A minibinder for a cystatin domain-containing protein

The most distinctive residue at this site is a tryptophan, set in a loop beside a stretch of mostly hydrophobic strand. It belongs to the target, a cystatin domain-containing protein from Euteleosteomorpha, and the binder is a helical miniprotein of 65 residues. All structures and binding effects here, however plausible, are computed and not measured.

Target sequence, possibly one domain of the protein: MEVKMLLLLTALEVGRAAGRHHGLSMPGSPSNISRNDATLQQVVLNAAHSFNNQSNDAFLFKPSAIHRAQRQVVKGIRYIVDFQISRTVCHKRDHIKDLSKCDLQPSGRLHQTFQCHLELWVIPWKHQSEILELLCKP

Starting binder: PFSLEAILKFFNPEEAKIIKKHFKILKEKGFKEFLKAVKKADIPENFKEAIIDIGKTMEEQAKNQ

Folding the sequences together gives this model.
Amino acid sequence: MEVKMLLLLTALEVGRAAGRHHGLSMPGSPSNISRNDATLQQVVLNAAHSFNNQSNDAFLFKPSAIHRAQRQVVKGIRYIVDFQISRTVCHKRDHIKDLSKCDLQPSGRLHQTFQCHLELWVIPWKHQSEILELLCKP
Amino acid sequence: PFSLEAILKFFNPEEAKIIKKHFKILKEKGFKEFLKAVKKADIPENFKEAIIDIGKTMEEQAKNQ
């Protein structure tokens, strides 16, 4: 389900002509969701796992703030999330799975934060999800 | 899981109400009447597609029990 499950996007949005679908106008706009939404918390946690799987850092990162989040129904649910991840005190090679057990690095030279933009497509009734974009920068 | 209730937690209350309405038609009148009702509904096309896909998925689960 993580980054390893990133599949080629031949999504339900694809039309028959040339295998492309134009997102010229979405009938419903993305709508804001609460930063405390339980599903959103899982979404950003899974994104943090994807970041950690691709990172060469010695420590694990975890979500430290959610700045804004939107969702949209598009034959599934599309999440668009701006959030922050920060380095923890947990070493990547210690195989800790529950990031909530990892305290953030205190202020100082080991403190590091990335600002992330996530676009995720979830189809709950098919137990499928796909990270369409995860872009993190310092 | 596979229940409609579990799926509905991913939708806001207004969306969930619309989904429940159409699934009552599915239960009472079958898949053909369900499709007709969803296609005629005054809701966004991408939402119609989602409702239809949920309906297909739940019918498939019922067959594979």

In the starting model, the binder's Ile7, Phe11, Asp53, Ile54 and Thr57 surround that tryptophan, the target's Trp125. The binder's Phe10 and Phe11 also lie against the target's Ile77 and Val73, respectively. Each variant makes a single change to the incumbent, the best design so far, and is compared with it.

Next to the starting design, the Phe2 to Val variant is predicted to bind better. In the binder's opening loop, Phe2 rests on the target's His127 alone, while valine reaches both His127 and Trp125. The compact branched side chain probably fits more closely beside the tryptophan. Val2 is carried forward.

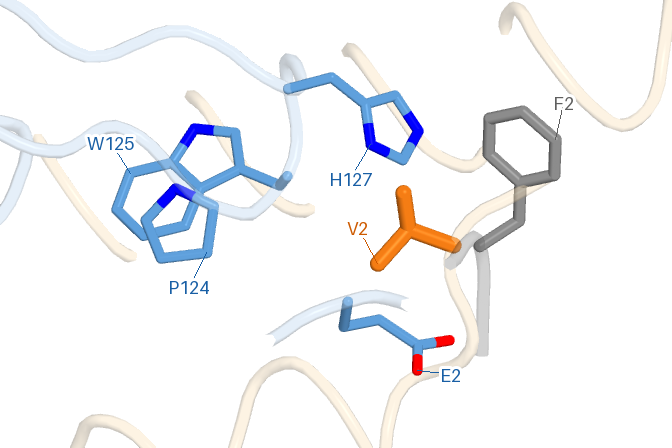
Phe2 to Val near the target's Trp125 and His127, with the old side chain gray, the new one orange and target residues blue. Throughout, dashed lines are the polar contacts of just the one model drawn; the text counts only contacts that most of the models share.

Changing Phe11 to Trp lowers predicted affinity sharply. This loop residue lies against the target's Val73, Ile77 and Trp125 with either ring, but the binder's pose shifts, and its Phe10 picks up the target's Val122. The double ring may be too broad to sit here without displacing the binder. Phe11 stays.

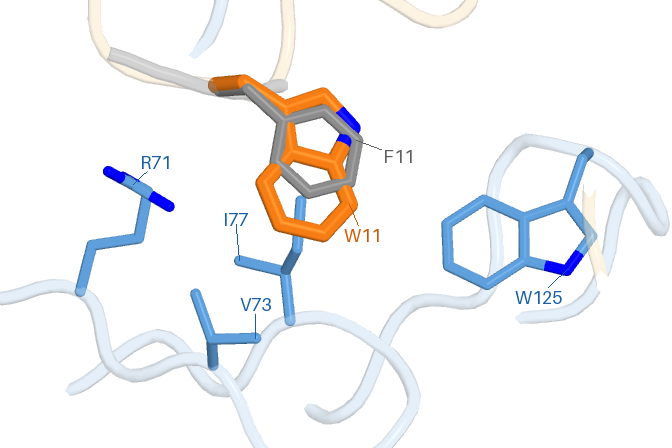
Phe11 to Trp among the target's Val73, Ile77 and Trp125, with the old binder laid onto the new pose.

If the binder takes on Asp53 to Leu, its predicted engagement is about the same. Asp53, on the fourth helix, touches the target's Lys75, hydrogen bonds to Trp125 and forms a salt bridge with Lys126. Leucine keeps only nonpolar contact with Lys75 and Trp125, while the binder's Phe10, Glu14 and Asn46 gain contacts with the target's Val122, Pro27 and Val74, respectively. The added packing may offset the lost polar bonds. The incumbent stands.

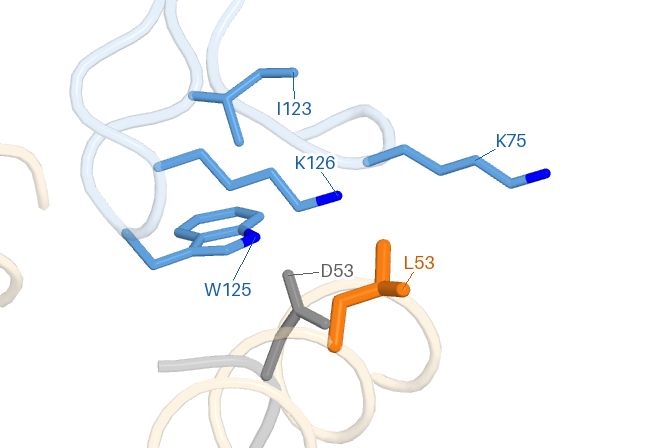
Asp53 to Leu beside the target's Lys75, Trp125 and Lys126.

The Phe11 to Asp variant is expected to lose a great deal of affinity. It yields no reliable model of the complex, so its contacts are unknown. A short, charged side chain is presumably a poor replacement for a ring lying among the target's Val73, Ile77 and Trp125, where it would give up water and cover little. The change is dropped.

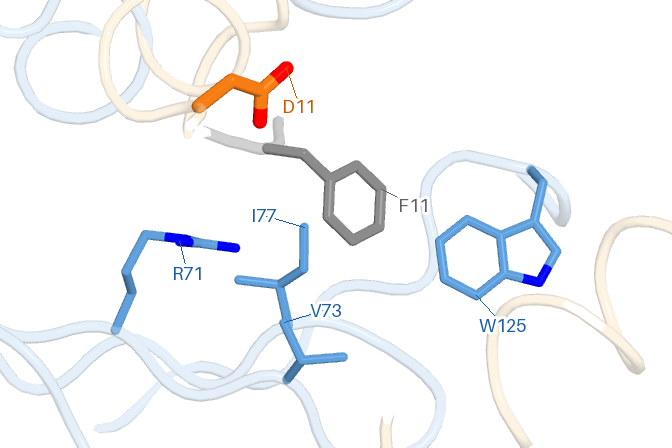
Phe11 to Asp near the target's Val73, Ile77 and Trp125, with the variant laid onto the earlier design's pose.

The Asp53 to Glu variant roughly keeps its predicted affinity. The longer acid rests on the target's Trp125 but loses the hydrogen bond, the salt bridge and the Lys75 contact. The pose shifts, and the binder's Phe10 and Glu14 again meet the target's Val122 and Pro27. Together with leucine, this suggests that aspartate's polar bonds are replaceable. Asp53 remains.

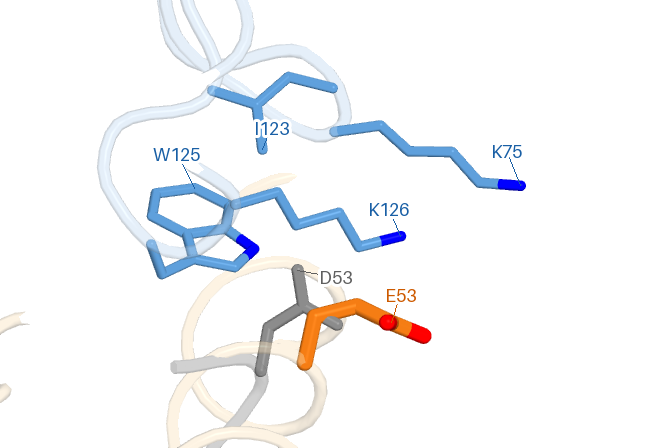
Asp53 to Glu beside the target's Lys75, Trp125 and Lys126.

Against the incumbent, the Lys9 to Arg variant is modelled to bind about equally well. Both positively charged side chains, on the binder's first helix, only graze the target's Thr39, so the interface changes little. The change is not kept.

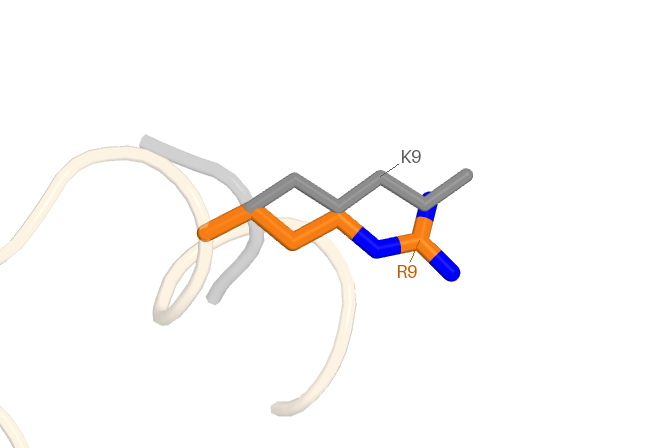
Lys9 to Arg, with no target residue close enough to be drawn.

Changing Phe10 to Leu cuts predicted affinity heavily. From the first helix, Phe10 spans the target's Thr39, Ile77 and Pro124 and makes a backbone hydrogen bond to Arg71. Leucine keeps all of this except Thr39. Hydrophobicity alone seems insufficient here, and the reach and flat face of a ring probably matter. Leucine is set aside.

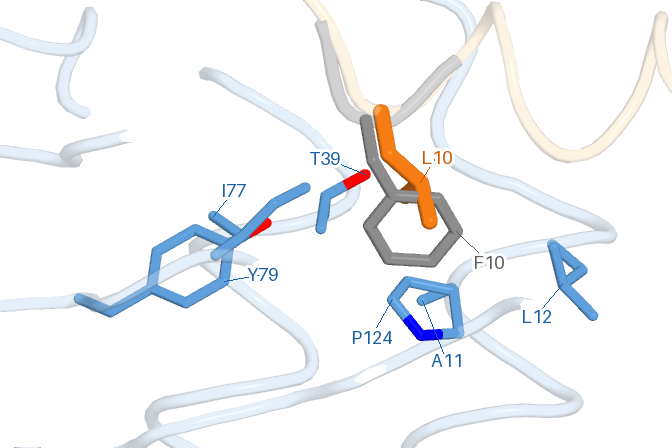
Phe10 to Leu near the target's Thr39, Ile77 and Pro124, with the old binder laid onto the new pose.

With Phe10 to Tyr, the binder's engagement is expected to improve. Tyrosine keeps the ring against the target's Thr39, Ile77 and Pro124. The backbone bond to Arg71 goes, and the binder's Glu14 gains contact with the target's Pro27. The result fits a preference for a long aromatic side chain, although no hydrogen bond from the hydroxyl appears to explain the gain. Tyr10 joins Val2 in the incumbent.

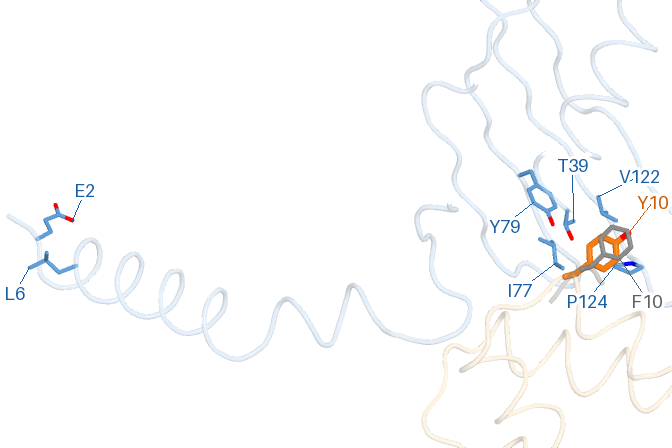
Phe10 to Tyr among the target's Thr39, Ile77, Tyr79, Val122 and Pro124.

The Lys9 to Pro variant is predicted to hold about the incumbent's affinity. A glancing contact with the target's Thr39 becomes a backbone hydrogen bond. Elsewhere, the binder's Glu15 loses its salt bridge with the target's Arg71, and Asp53 leaves the target's Lys75. Gain and losses may cancel, and Lys9 stays.

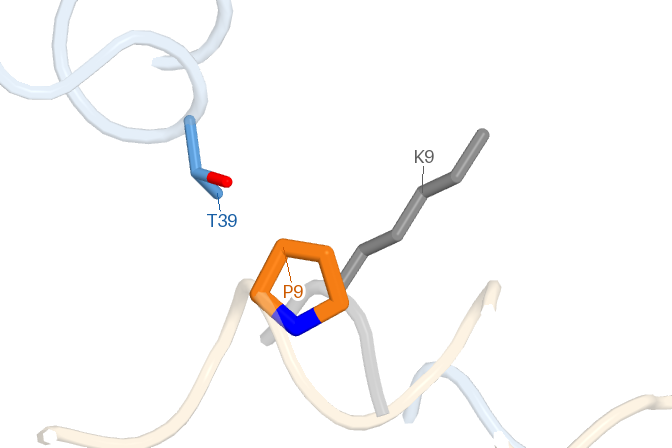
Lys9 to Pro beside the target's Thr39.

The Lys9 to Arg variant, now made with Tyr10 present, loses predicted affinity. Arginine still just brushes the target's Thr39, but the binder's Glu14 and Pro44 lose contact with the target's Pro27 and Met26. Nothing at position 9 itself explains the drop. A change that is neutral in one design need not be neutral in the next, and this one is dropped.

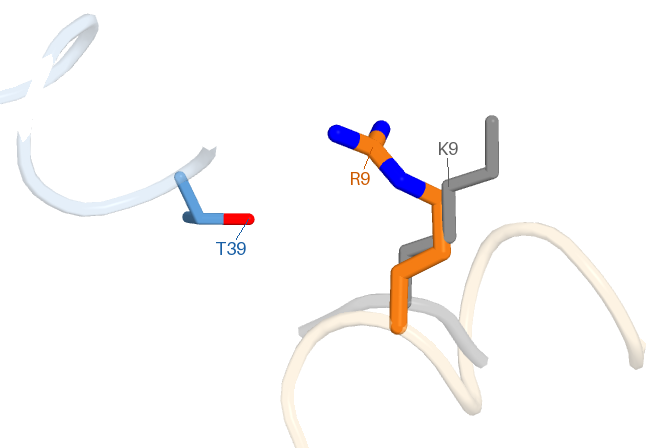
Lys9 to Arg beside the target's Thr39.

Compared with the incumbent, the Ile54 to Phe variant is computed to bind about as well. Either side chain leans from the fourth helix onto the target's Trp125. The binder's Ile7 and Ala50 gain the target's Pro124 and Lys75, while Val2 loses Trp125. The larger ring seems to redistribute packing without improving it, so Ile54 stays.

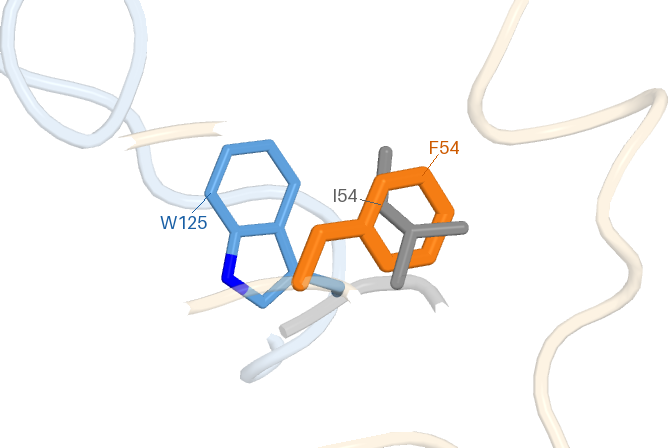
Ile54 to Phe against the target's Trp125.

Changing Ala50 to Tyr brings a large fall in predicted affinity. Ala50 sits on the fourth helix against the target's Trp125, and with tyrosine the complex cannot be modelled with confidence. The space between that tryptophan and the target's Val74 to Gly76 loop is probably too narrow for a ring. The incumbent stands.

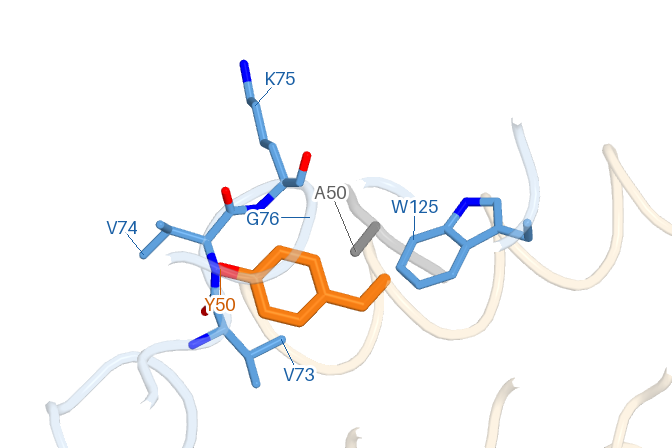
Ala50 to Tyr near the target's Val74, Lys75, Gly76 and Trp125.

If the binder takes on Ala50 to Asn, its predicted engagement is enhanced. Asparagine keeps the contact with the target's Trp125 and adds hydrogen bonds to the backbone of Val74 and Gly76. A small amide apparently fits where tyrosine does not, and can satisfy the loop's free backbone groups. The gain comes despite the binder's Glu14 and Pro44 leaving the target's Pro27 and Met26, and Glu15 losing a hydrogen bond to the backbone of the target's Gly28. Asn50 is carried forward.

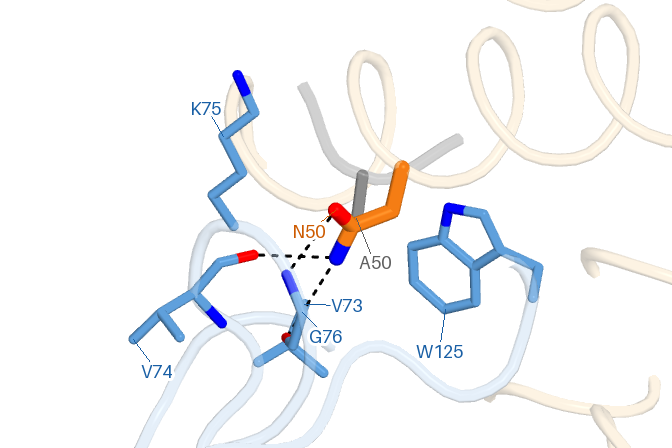
Ala50 to Asn near the target's Val74, Lys75, Gly76 and Trp125.

The Phe47 to Trp variant is expected to keep roughly the same affinity. Phe47, on the fourth helix, scarcely reaches the target's Val73, whereas tryptophan sits against it. However, the pose shifts and the binder's Asn46 loses the target's Val74, so one contact seems to be traded for another. Phe47 remains.

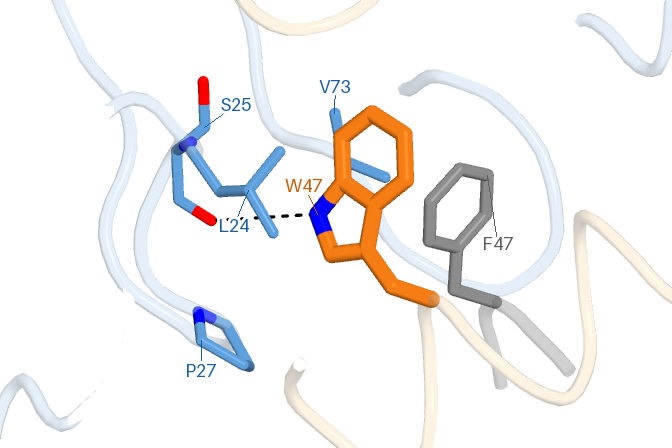
Phe47 to Trp near the target's Leu24, Pro27 and Val73.

The Glu15 to Met variant leaves predicted affinity about where it is. On the second helix, a salt bridge with the target's Arg71 gives way to hydrophobic contact with Val73, and the binder's Lys9 loses a backbone hydrogen bond to the target's Thr39. The salt bridge appears replaceable, perhaps because water competes for both charges. The incumbent keeps Glu15.

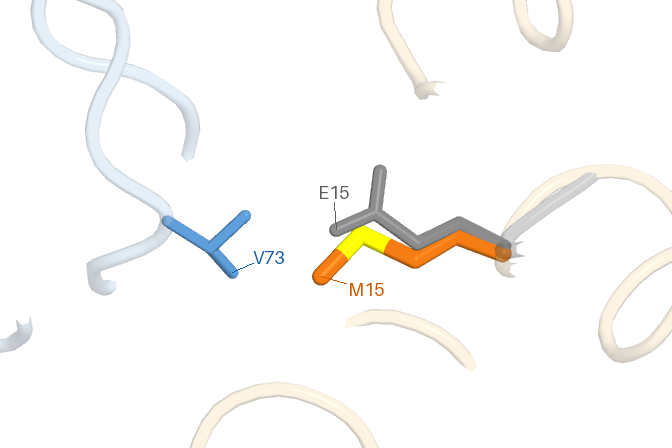
Glu15 to Met beside the target's Val73, with the old binder laid onto the new pose.

Next to the incumbent, the Phe11 to Tyr variant is predicted to bind better. By now Phe11 touches only the target's Ile77 and Trp125, and tyrosine recovers Val73 as well. The pose shifts, and the binder's Asp53 gains packing against Trp125. Given the tryptophan and aspartate results on an earlier incumbent, the position seems to suit a single aromatic ring, with tyrosine adding reach without much breadth. Tyr11 is kept.

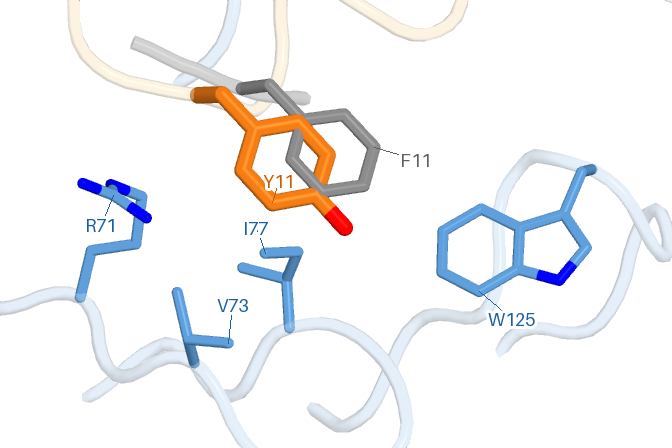
Phe11 to Tyr among the target's Arg71, Val73, Ile77 and Trp125.

Changing Ala6 to Ser makes little difference to predicted affinity. Neither residue, on the first helix, holds a steady contact with the target. The pose shifts, but the added hydroxyl finds no lasting partner there. Ala6 stays.

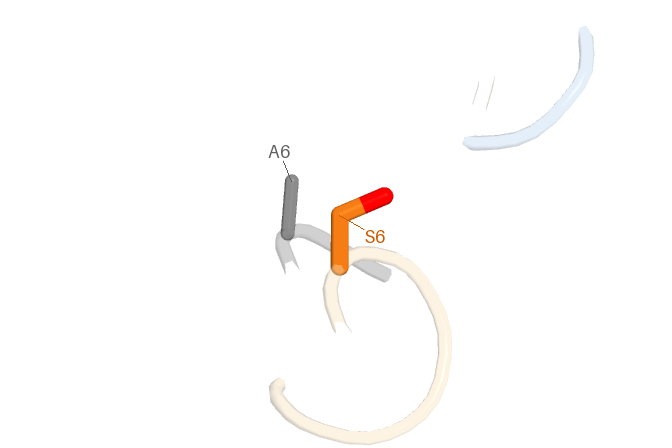
Ala6 to Ser, with no target residue close enough to be drawn.

With Asn46 to Ala, the binder's engagement is expected to be preserved. Asn46, on the fourth helix, rests on the target's Val74. Alanine keeps that contact, adds Pro27 and Val73, and forms a hydrogen bond from backbone to backbone with the target's Met26. The smaller side chain may allow a closer approach, but the extra contacts bring no clear gain, and the change is not kept.

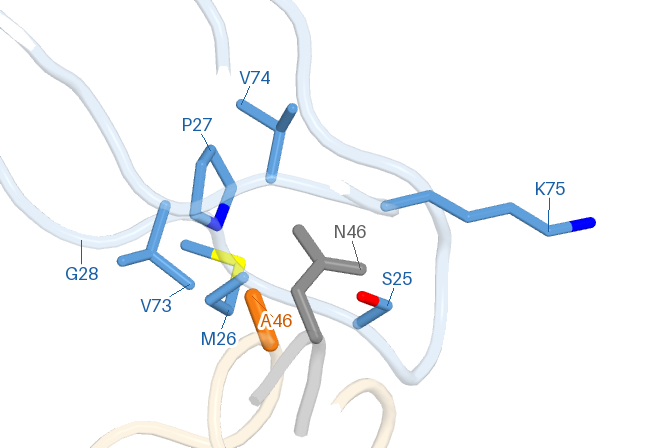
Asn46 to Ala among the target's Met26, Pro27, Val73 and Val74.

The Asn12 to Gln variant is modelled to retain about the same affinity. The longer loop residue turns a marginal contact with the target's Arg71 into real packing. The binder's Ile7 gains the target's Pro124, Tyr10 makes a backbone hydrogen bond to Arg71, and Asn46 bonds to the backbone of Val73. In exchange, Tyr11 leaves the target's Trp125, and Asp53 loses its bonds to Trp125 and Lys126. These effects seem to balance, and Asn12 remains.

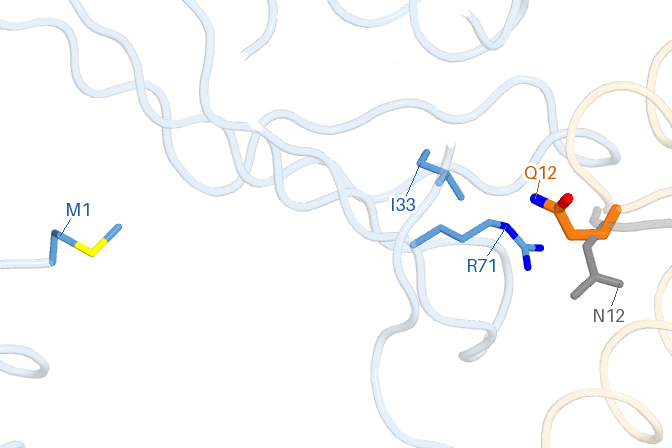
Asn12 to Gln near the target's Arg71.

The best design overall carries Phe2 to Val, Phe10 to Tyr, Phe11 to Tyr and Ala50 to Asn. It is predicted to bind far better than the start, and its interface is modelled with confidence.

Final binder: PVSLEAILKYYNPEEAKIIKKHFKILKEKGFKEFLKAVKKADIPENFKENIIDIGKTMEEQAKNQ

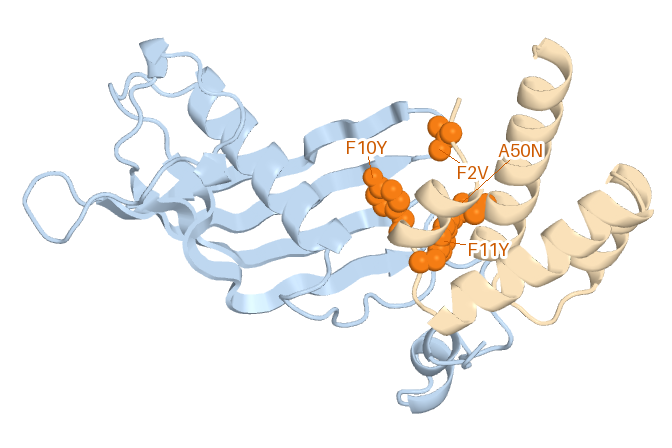
The final complex, with the target pale blue, the binder pale orange and the side chains that differ from the start as orange spheres.

The predictions favor a binder that encloses the target's Trp125, here with Val2, Ile7, Tyr11, Asn50, Asp53, Ile54 and Thr57, and covers the hydrophobic surface beside it. Binder positions 10 and 11 each want a single aromatic ring, with tyrosine the best tried. Tyr10 lies on the target's Thr39, Tyr79, Val122 and Pro124 in the final model, and Tyr11 on Val73, Ile77 and Trp125. Position 50 wants a small polar side chain that can bond to the backbone of the target's Val74 and Gly76, and position 2 does better with compact valine than with phenylalanine.

The predictions argue against leucine at binder position 10, tryptophan or aspartate at 11, a ring as large as tyrosine at 50, and arginine at 9 alongside Tyr10. Positions 6, 12, 15, 46, 47, 53 and 54 tolerate the changes tried, and the salt bridges to the target's Arg71 and Lys126 appear to matter less than the fit of the two rings and the asparagine.